The target is the putative Se/S carrier protein-like domain-containing protein from Clostridia.

Target sequence: MDVRMITVSSQTIAIKAQRMLRKNGIRCKIVRPSPRQTPHGCGFGLQVDVYSVAAAMDFLEAADIPFGDVVG

Starting nanobody, numbered sequentially along the chain: EVQLQASGGGFVQPGGSLRLSCAASGATIDDGDMGWFRQAPGKEREFVSAIIGPNPNLHYYADSVKGRFTISRDNSKNTVYLQMNSLRAEDTATYYCAWRSGDSDSLGYDYWGQGTQVTVSS

Backbone model:
């Protein structure tokens, strides 16, 4: 219930991000955003515990992995 | 049965320090993740800090506490600590420790202590 999704533009980016977050101890799950969350049905999300979002974003930024909005 | 006992709260003036402890039984705490959370009256529960798995260098902090709070773990006592420095009135809350097994599929935490009260007031 207490999860958030960090949006990313491609499966390749999502896989790179998940691997990096796992190496830093952050659990995350690759998901497809709902149609309401992305009208085009494209894109991917990194689902993380709400309390890990800030740390996840810090790691993504440090690794120059691009991400979009945090939703949920 | 996993049980967590948080302690060390109290009354302190702004700028002061407190050290919270969370003693665990029924699990070896470095086999999973240990976190600190807090909840002020009328507010949502908020992440404070976490220490992840057996690697003692994997620790995280909410932006609001970075530079002031330090999480640490003593595996010989099966206990995690939160050193809180430069305390502010907005740090007033009930502080909860939480644990989850490394084997857990949960993205969040599965076991929670009853909490310890921290009150920062002049």
């Amino acid at each position: 219930m207490d999860v958030r999704m960090i949006t990313v533009s491609s499966q390749t980016i999502a896989i790179k991000a998940q691997r990096m977050l796992r190496k830093n101890g952050i659990r995350c799950k690759i998901v497809r955003p709902s149609p309401r969350q992305t009208p085009h049905g494209c894109g991917f999300g990194l689902q993380v515990d709400v309390y890990s979002v800030a740390a996840a974003m810090d790691f993504l930024e440090a690794a120059d992995i691009p991400f979009g909005d945090v939703v949920g | 049965e996993v049980q967590l006992q948080a302690s060390g709260g109290g009354f302190v003036q702004p700028g002061g320090s407190l050290r919270l402890s969370c003693a665990a039984s029924g699990a070896t705490i470095d086999d999973g993740d240990m976190g600190w959370f807090r909840q002020a009256p009328g507010k949502e529960r908020e992440f404070v800090s976490a220490i992840i798995g057996p690697n003692p260098n994997l620790h995280y902090y909410a932006d609001s506490v970075k530079g002031r709070f330090t999480i640490s773990r003593d595996n010989s006592k099966n206990t995690v600590y939160l050193q809180m420095n430069s305390l502010r009135a907005e740090d007033t809350a009930t502080y909860y420790c939480a644990w989850r097994s490394g084997d857990s599929d949960s993205l969040g935490y599965d076991y929670w202590g009853q909490g310890t009260q921290v009150t920062v007031s002049s």

All structures and changes in binding are computed, not measured.

## Candidate 1

The binder substitutions I52Y and S101G give a predicted regression from the baseline, initially the starting nanobody. Ile52 in CDR2 has no stable target contact, and Ser101 in CDR3 only grazes target Arg27. The candidate cannot be placed reliably. Added bulk or a more flexible loop could be responsible.

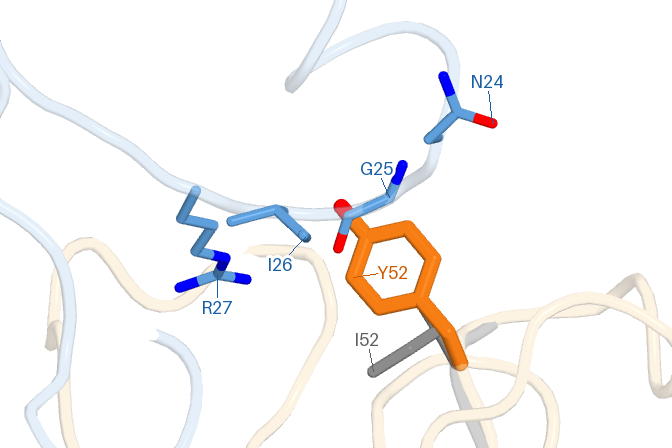
I52Y is overlaid on the baseline pose near target Asn24 to Arg27, with the old side chain gray, the new one orange and target residues blue. In every panel, a dashed line is a polar contact in that particular model; the text follows the consensus of the predictions, so the two can differ.

## Candidate 2

S106N in CDR3 leaves predicted binding about as it was. Serine and asparagine both make a backbone hydrogen bond with target Arg27, a loop residue, which may explain why either small polar side chain serves.

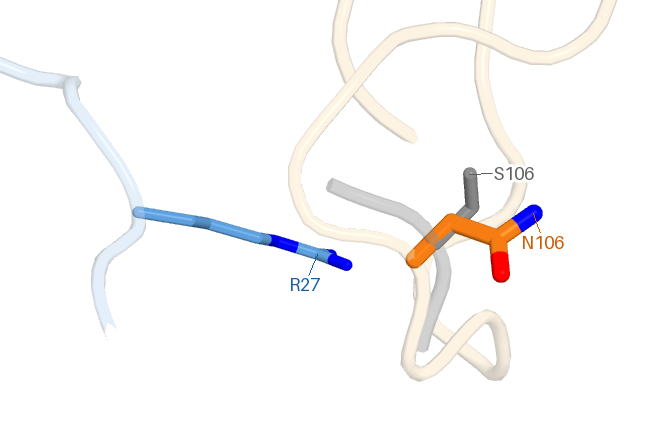
S106N is shown with target Arg27.

## Candidate 3

I52F and L58F, both in CDR2, are expected to lower affinity. Neither original residue holds a steady target contact, and the candidate has no reliable pose. Lost contacts do not explain this, though the rings may be hard to accommodate.

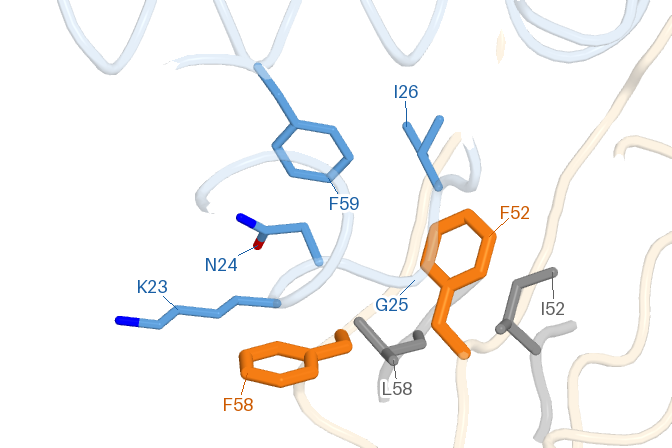
I52F and L58F are shown with target Lys23 to Ile26 and Phe59.

## Candidate 4

The S101D change is neutral for predicted binding. Aspartate, like serine, only brushes target Arg27, so the negative charge gains no salt bridge.

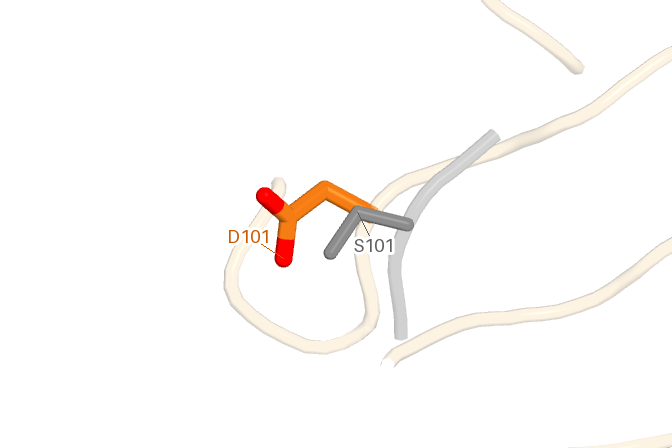
S101D is shown with no target residue close enough to draw.

## Candidate 5

L58H and L107F together give essentially no predicted change from the baseline. In CDR2, His58 gains a hydrogen bond to the backbone of target Asn24 and rests against Asn24 and Gly25. In CDR3, Leu107 contacts target Arg27, Cys28 and Gln47, whereas Phe107 covers Val3, Arg27, Lys29, Gln47, Val48 and Asp49.

The pose shifts: target Tyr51 trades binder Phe37 for Ala50 and Tyr60, and binder Arg100 forms a salt bridge with target Asp49. These added contacts yield no net gain, and the pair is not retained.

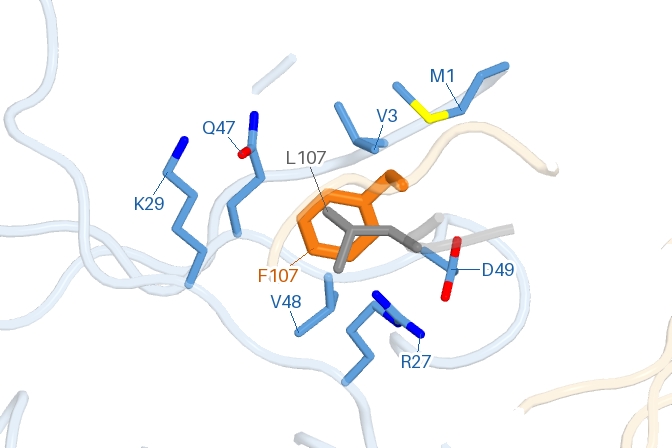
L107F is shown with target Val3, Arg27, Lys29 and Gln47 to Asp49.

## Candidate 6

L58P and S101A leave modelled binding roughly where it was. Binder position 58 still lacks a stable contact, and Ala101 skims target Arg27 as serine does. Neither original side chain appears essential in this pose.

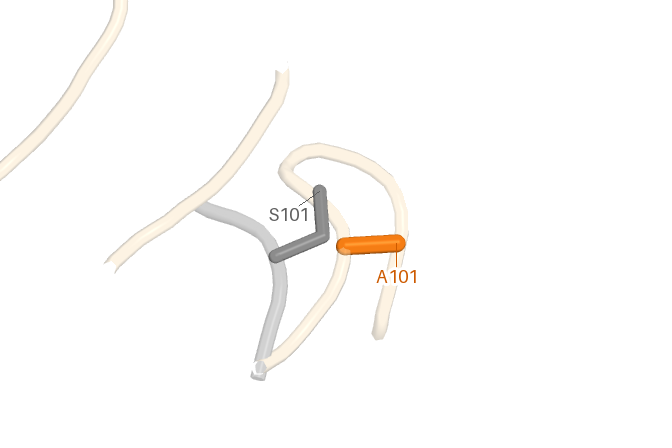
S101A is shown with no target residue within drawing range.

## Candidate 7

D33L and G102D are expected to weaken binding. Asp33 in CDR1 and Gly102 in CDR3 both lie at the fringe of target Arg27, and the candidate finds no dependable pose. Removing an acid near that arginine, or restricting the loop by replacing glycine, could account for this.

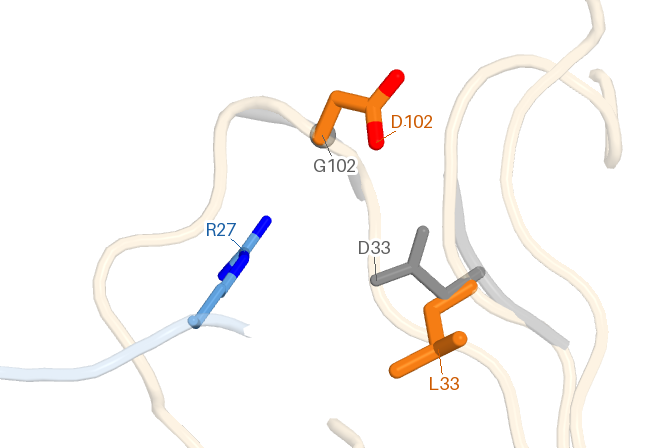
D33L and G102D are overlaid on the baseline pose beside target Arg27.

## Candidate 8

The R100E and S106W changes in CDR3 hurt predicted binding. Binder Arg100 lies against target Arg27 despite their like charges, and Ser106 makes a backbone hydrogen bond with it. Glutamate might seem a better partner, yet no reliable pose emerges. Loss of the arginine's packing and the bulk of tryptophan are both possible causes.

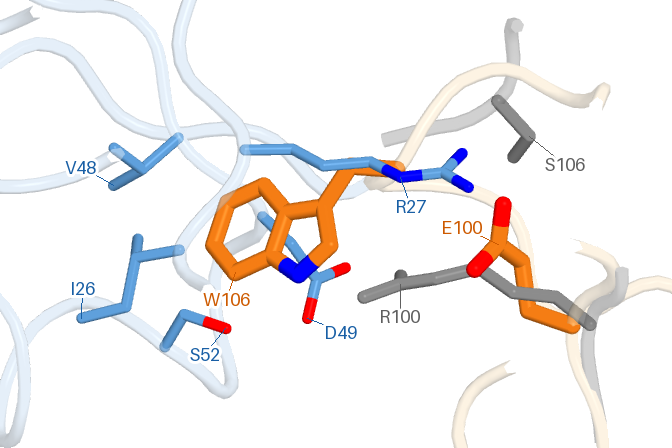
R100E and S106W are overlaid on the baseline pose with target Ile26, Arg27, Val48, Asp49 and Ser52.

## Candidate 9

D33E and I52L give a predicted step back from the baseline. Binder Asp33 contacts target Arg27 only marginally, and Ile52 has no steady partner. Both substitutions are conservative, yet the pose becomes uncertain, which the contacts do not explain.

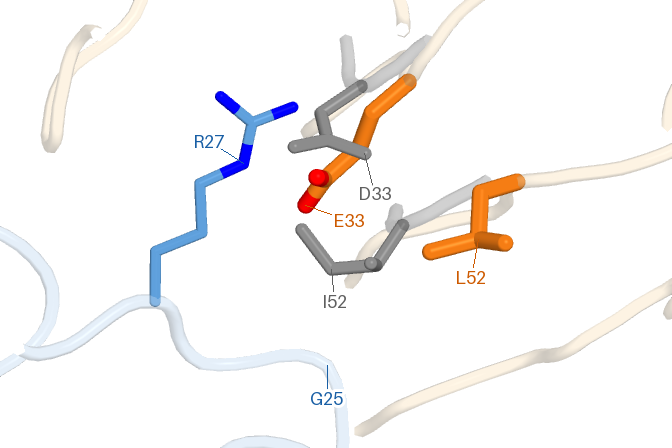
D33E and I52L are shown with target Gly25 and Arg27.

## Candidate 10

R100H and S101L reduce predicted binding. Both CDR3 positions border target Arg27, and the candidate cannot be positioned with confidence. As in candidate 8, relieving the like-charge pairing brings no benefit. Binder Arg100 may be useful, although it is never replaced alone.

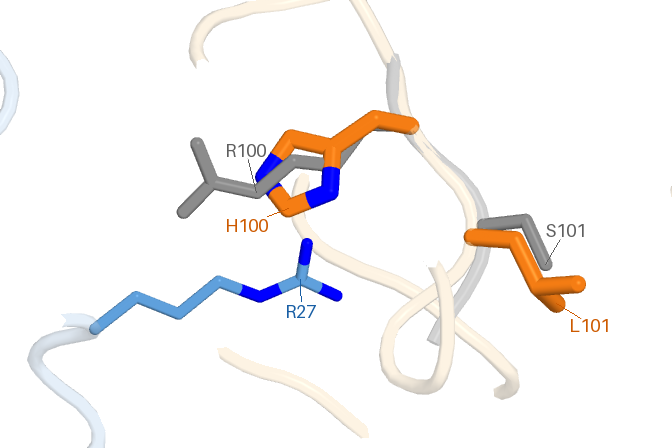
R100H and S101L are overlaid on the baseline pose near target Arg27.

## Candidate 11

L107F alone is expected to raise affinity. The ring extends leucine's patch around target Arg27 and Gln47 to the strand residues Val3, Lys29, Val48 and Asp49. A flat hydrophobic group plausibly suits the valines and the aliphatic stems of the polar side chains.

The pose shifts again, with binder Ala50 and Tyr60 replacing Phe37 against target Tyr51, and binder Leu58 meeting target Gly25. The comparison with candidate 5 suggests that L58H offsets this benefit despite its hydrogen bond. L107F enters the baseline.

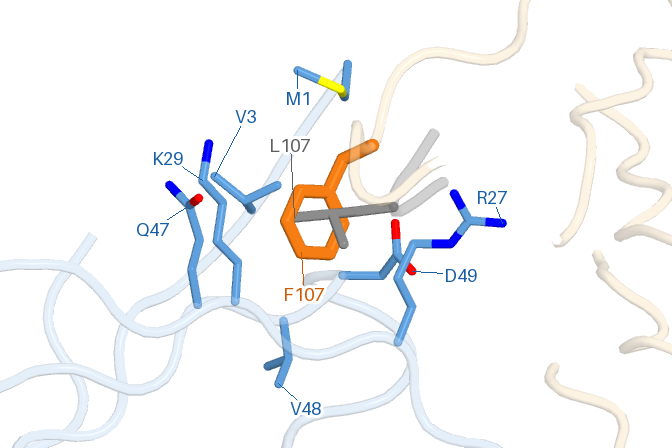
L107F is shown among target Val3, Arg27, Lys29 and Gln47 to Asp49.

## Candidate 12

The P56S and S101R changes help predicted binding, and both are kept. Position 56 in CDR2 has no lasting target contact before or after. Binder Ser101 now makes a backbone hydrogen bond with target Arg27, and arginine preserves it. The contacts neither explain the gain nor assign it to one substitution.

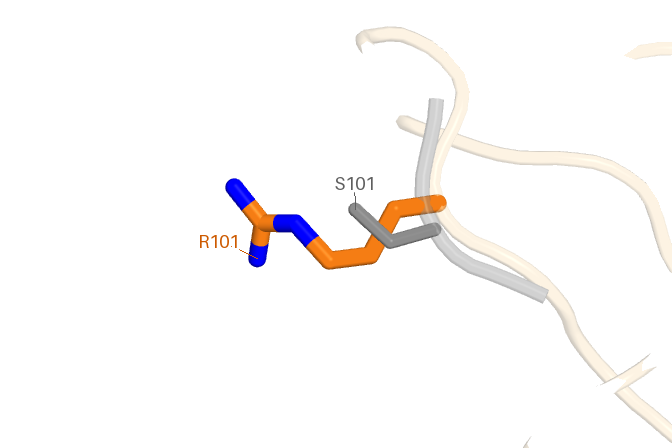
S101R is shown with no target residue near enough to include.

## Candidate 13

N55A and S106N give a predicted improvement on the baseline and are carried forward. Position 55 in CDR2 remains without a stable contact, while binder Asn106 keeps the backbone hydrogen bond with target Arg27. The neutral result for S106N in candidate 2 hints at a role for N55A, but the baseline has since changed.

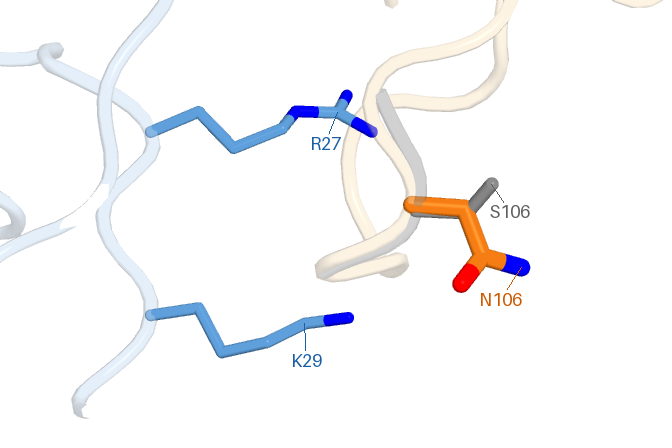
S106N is shown with target Arg27 and Lys29.

## Candidate 14

D105N and F107W in CDR3 sharply reduce predicted binding. In the baseline, Asp105 forms a salt bridge with Arg22 on a target helix, and Phe107 covers the strand patch. The candidate has no reliable pose. Asparagine lacks the charge for the bridge and tryptophan may be too large, so either could be responsible.

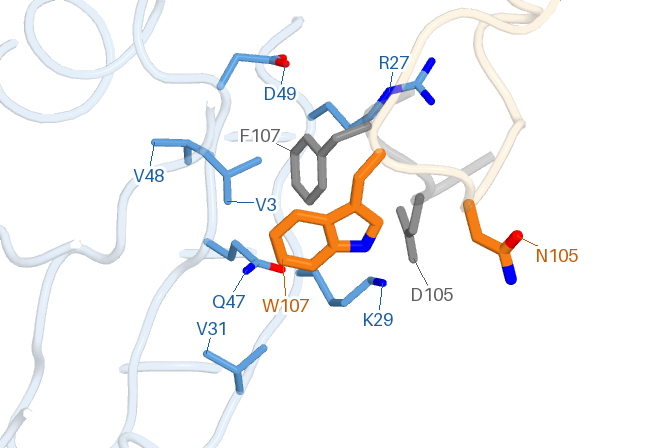
D105N and F107W are overlaid on the baseline pose with target Val3, Arg27, Lys29, Val31 and Gln47 to Asp49.

## Candidate 15

I52T and D105E are expected to raise affinity, and both join the baseline. Binder Ile52 now grazes target Gly25 and Tyr51, while the smaller threonine grazes only Gly25. Binder Glu105 retains the salt bridge with target Arg22. Its longer reach may improve the geometry, or threonine may fit better at the edge of the site, but neither is tested alone.

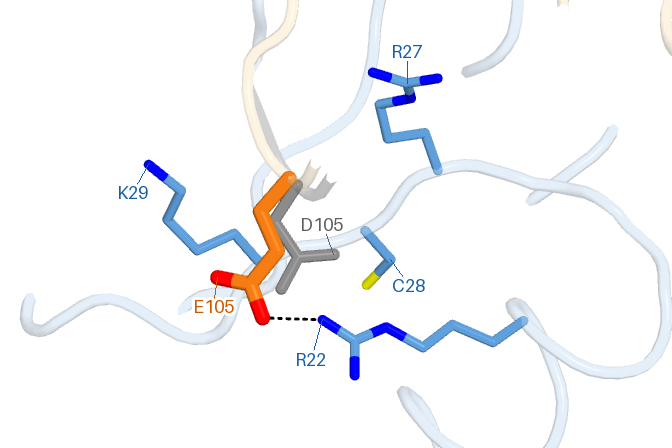
D105E is shown with target Arg22, Arg27, Cys28 and Lys29.

## Candidate 16

The F107E change severely hurts predicted binding. Binder Phe107 lies across target Val3, Arg27 to Lys29 and Gln47 to Asp49, and no dependable pose survives its replacement. Despite the nearby basic residues, this patch appears to need hydrophobic packing, and glutamate would also put a negative charge near target Asp49.

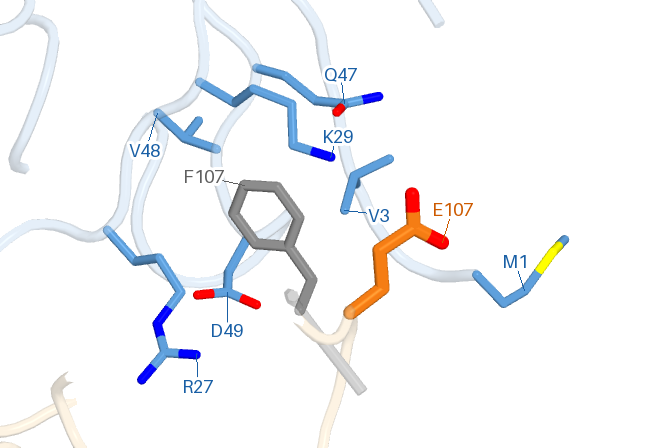
F107E is overlaid on the baseline pose with target Val3, Arg27, Lys29 and Gln47 to Asp49.

## Candidate 17

R101D and S104D in CDR3 give no appreciable predicted change from the baseline and are not adopted. Both positions keep their backbone hydrogen bonds with target Arg27, which probably explains why even a charge reversal is tolerated.

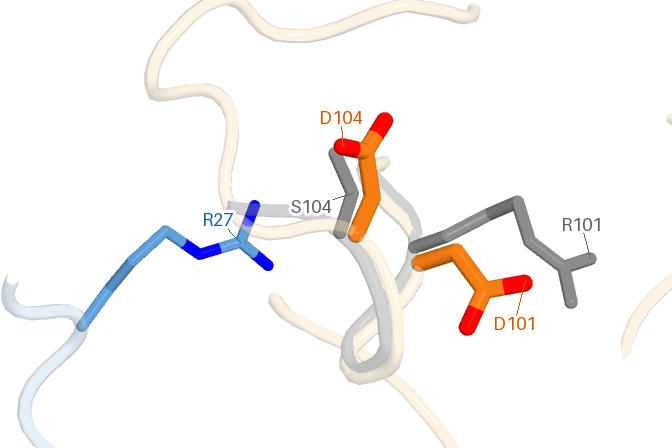
R101D and S104D are shown with target Arg27.

## Final design

Candidate 15 is the best overall, with a confidently modelled interface and predicted binding far above that of the start. It carries I52T, N55A, P56S, S101R, D105E, S106N and L107F.

Final sequence: EVQLQASGGGFVQPGGSLRLSCAASGATIDDGDMGWFRQAPGKEREFVSAITGPASNLHYYADSVKGRFTISRDNSKNTVYLQMNSLRAEDTATYYCAWRRGDSENFGYDYWGQGTQVTVSS

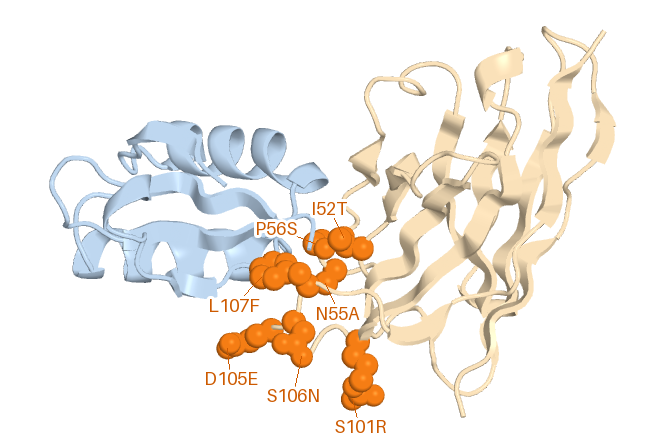
The final complex shows the target in pale blue, the binder in pale orange and the substituted side chains as orange spheres.

## What the predictions favor

CDR3 carries most of the modelled interface. The clearest preference is for phenylalanine at binder position 107, against the target patch around Val3, Lys29 and Gln47 to Asp49. Leucine is less favorable, glutamate is strongly disfavored, and tryptophan fares badly in its one pairing.

The predictions also favor an acid at binder position 105, opposite target Arg22, and keeping Arg100, which in the final model forms a salt bridge with target Asp49 and a hydrogen bond with Tyr51. Target Arg27 makes a salt bridge with binder Asp33 and backbone hydrogen bonds with positions 101, 104 and 106. Those last positions tolerate several polar side chains, and extra acids at 101 and 104 add no evident benefit.

On the target's helical surface, Tyr51 is met by binder Phe47, Ala50, Tyr60 and Tyr109, and Phe59 by binder Leu58, which suggests keeping these positions hydrophobic or aromatic. The predictions argue against replacing binder Asp33 or Arg100 and against aromatics or leucine at position 52, although all of that evidence comes from paired substitutions.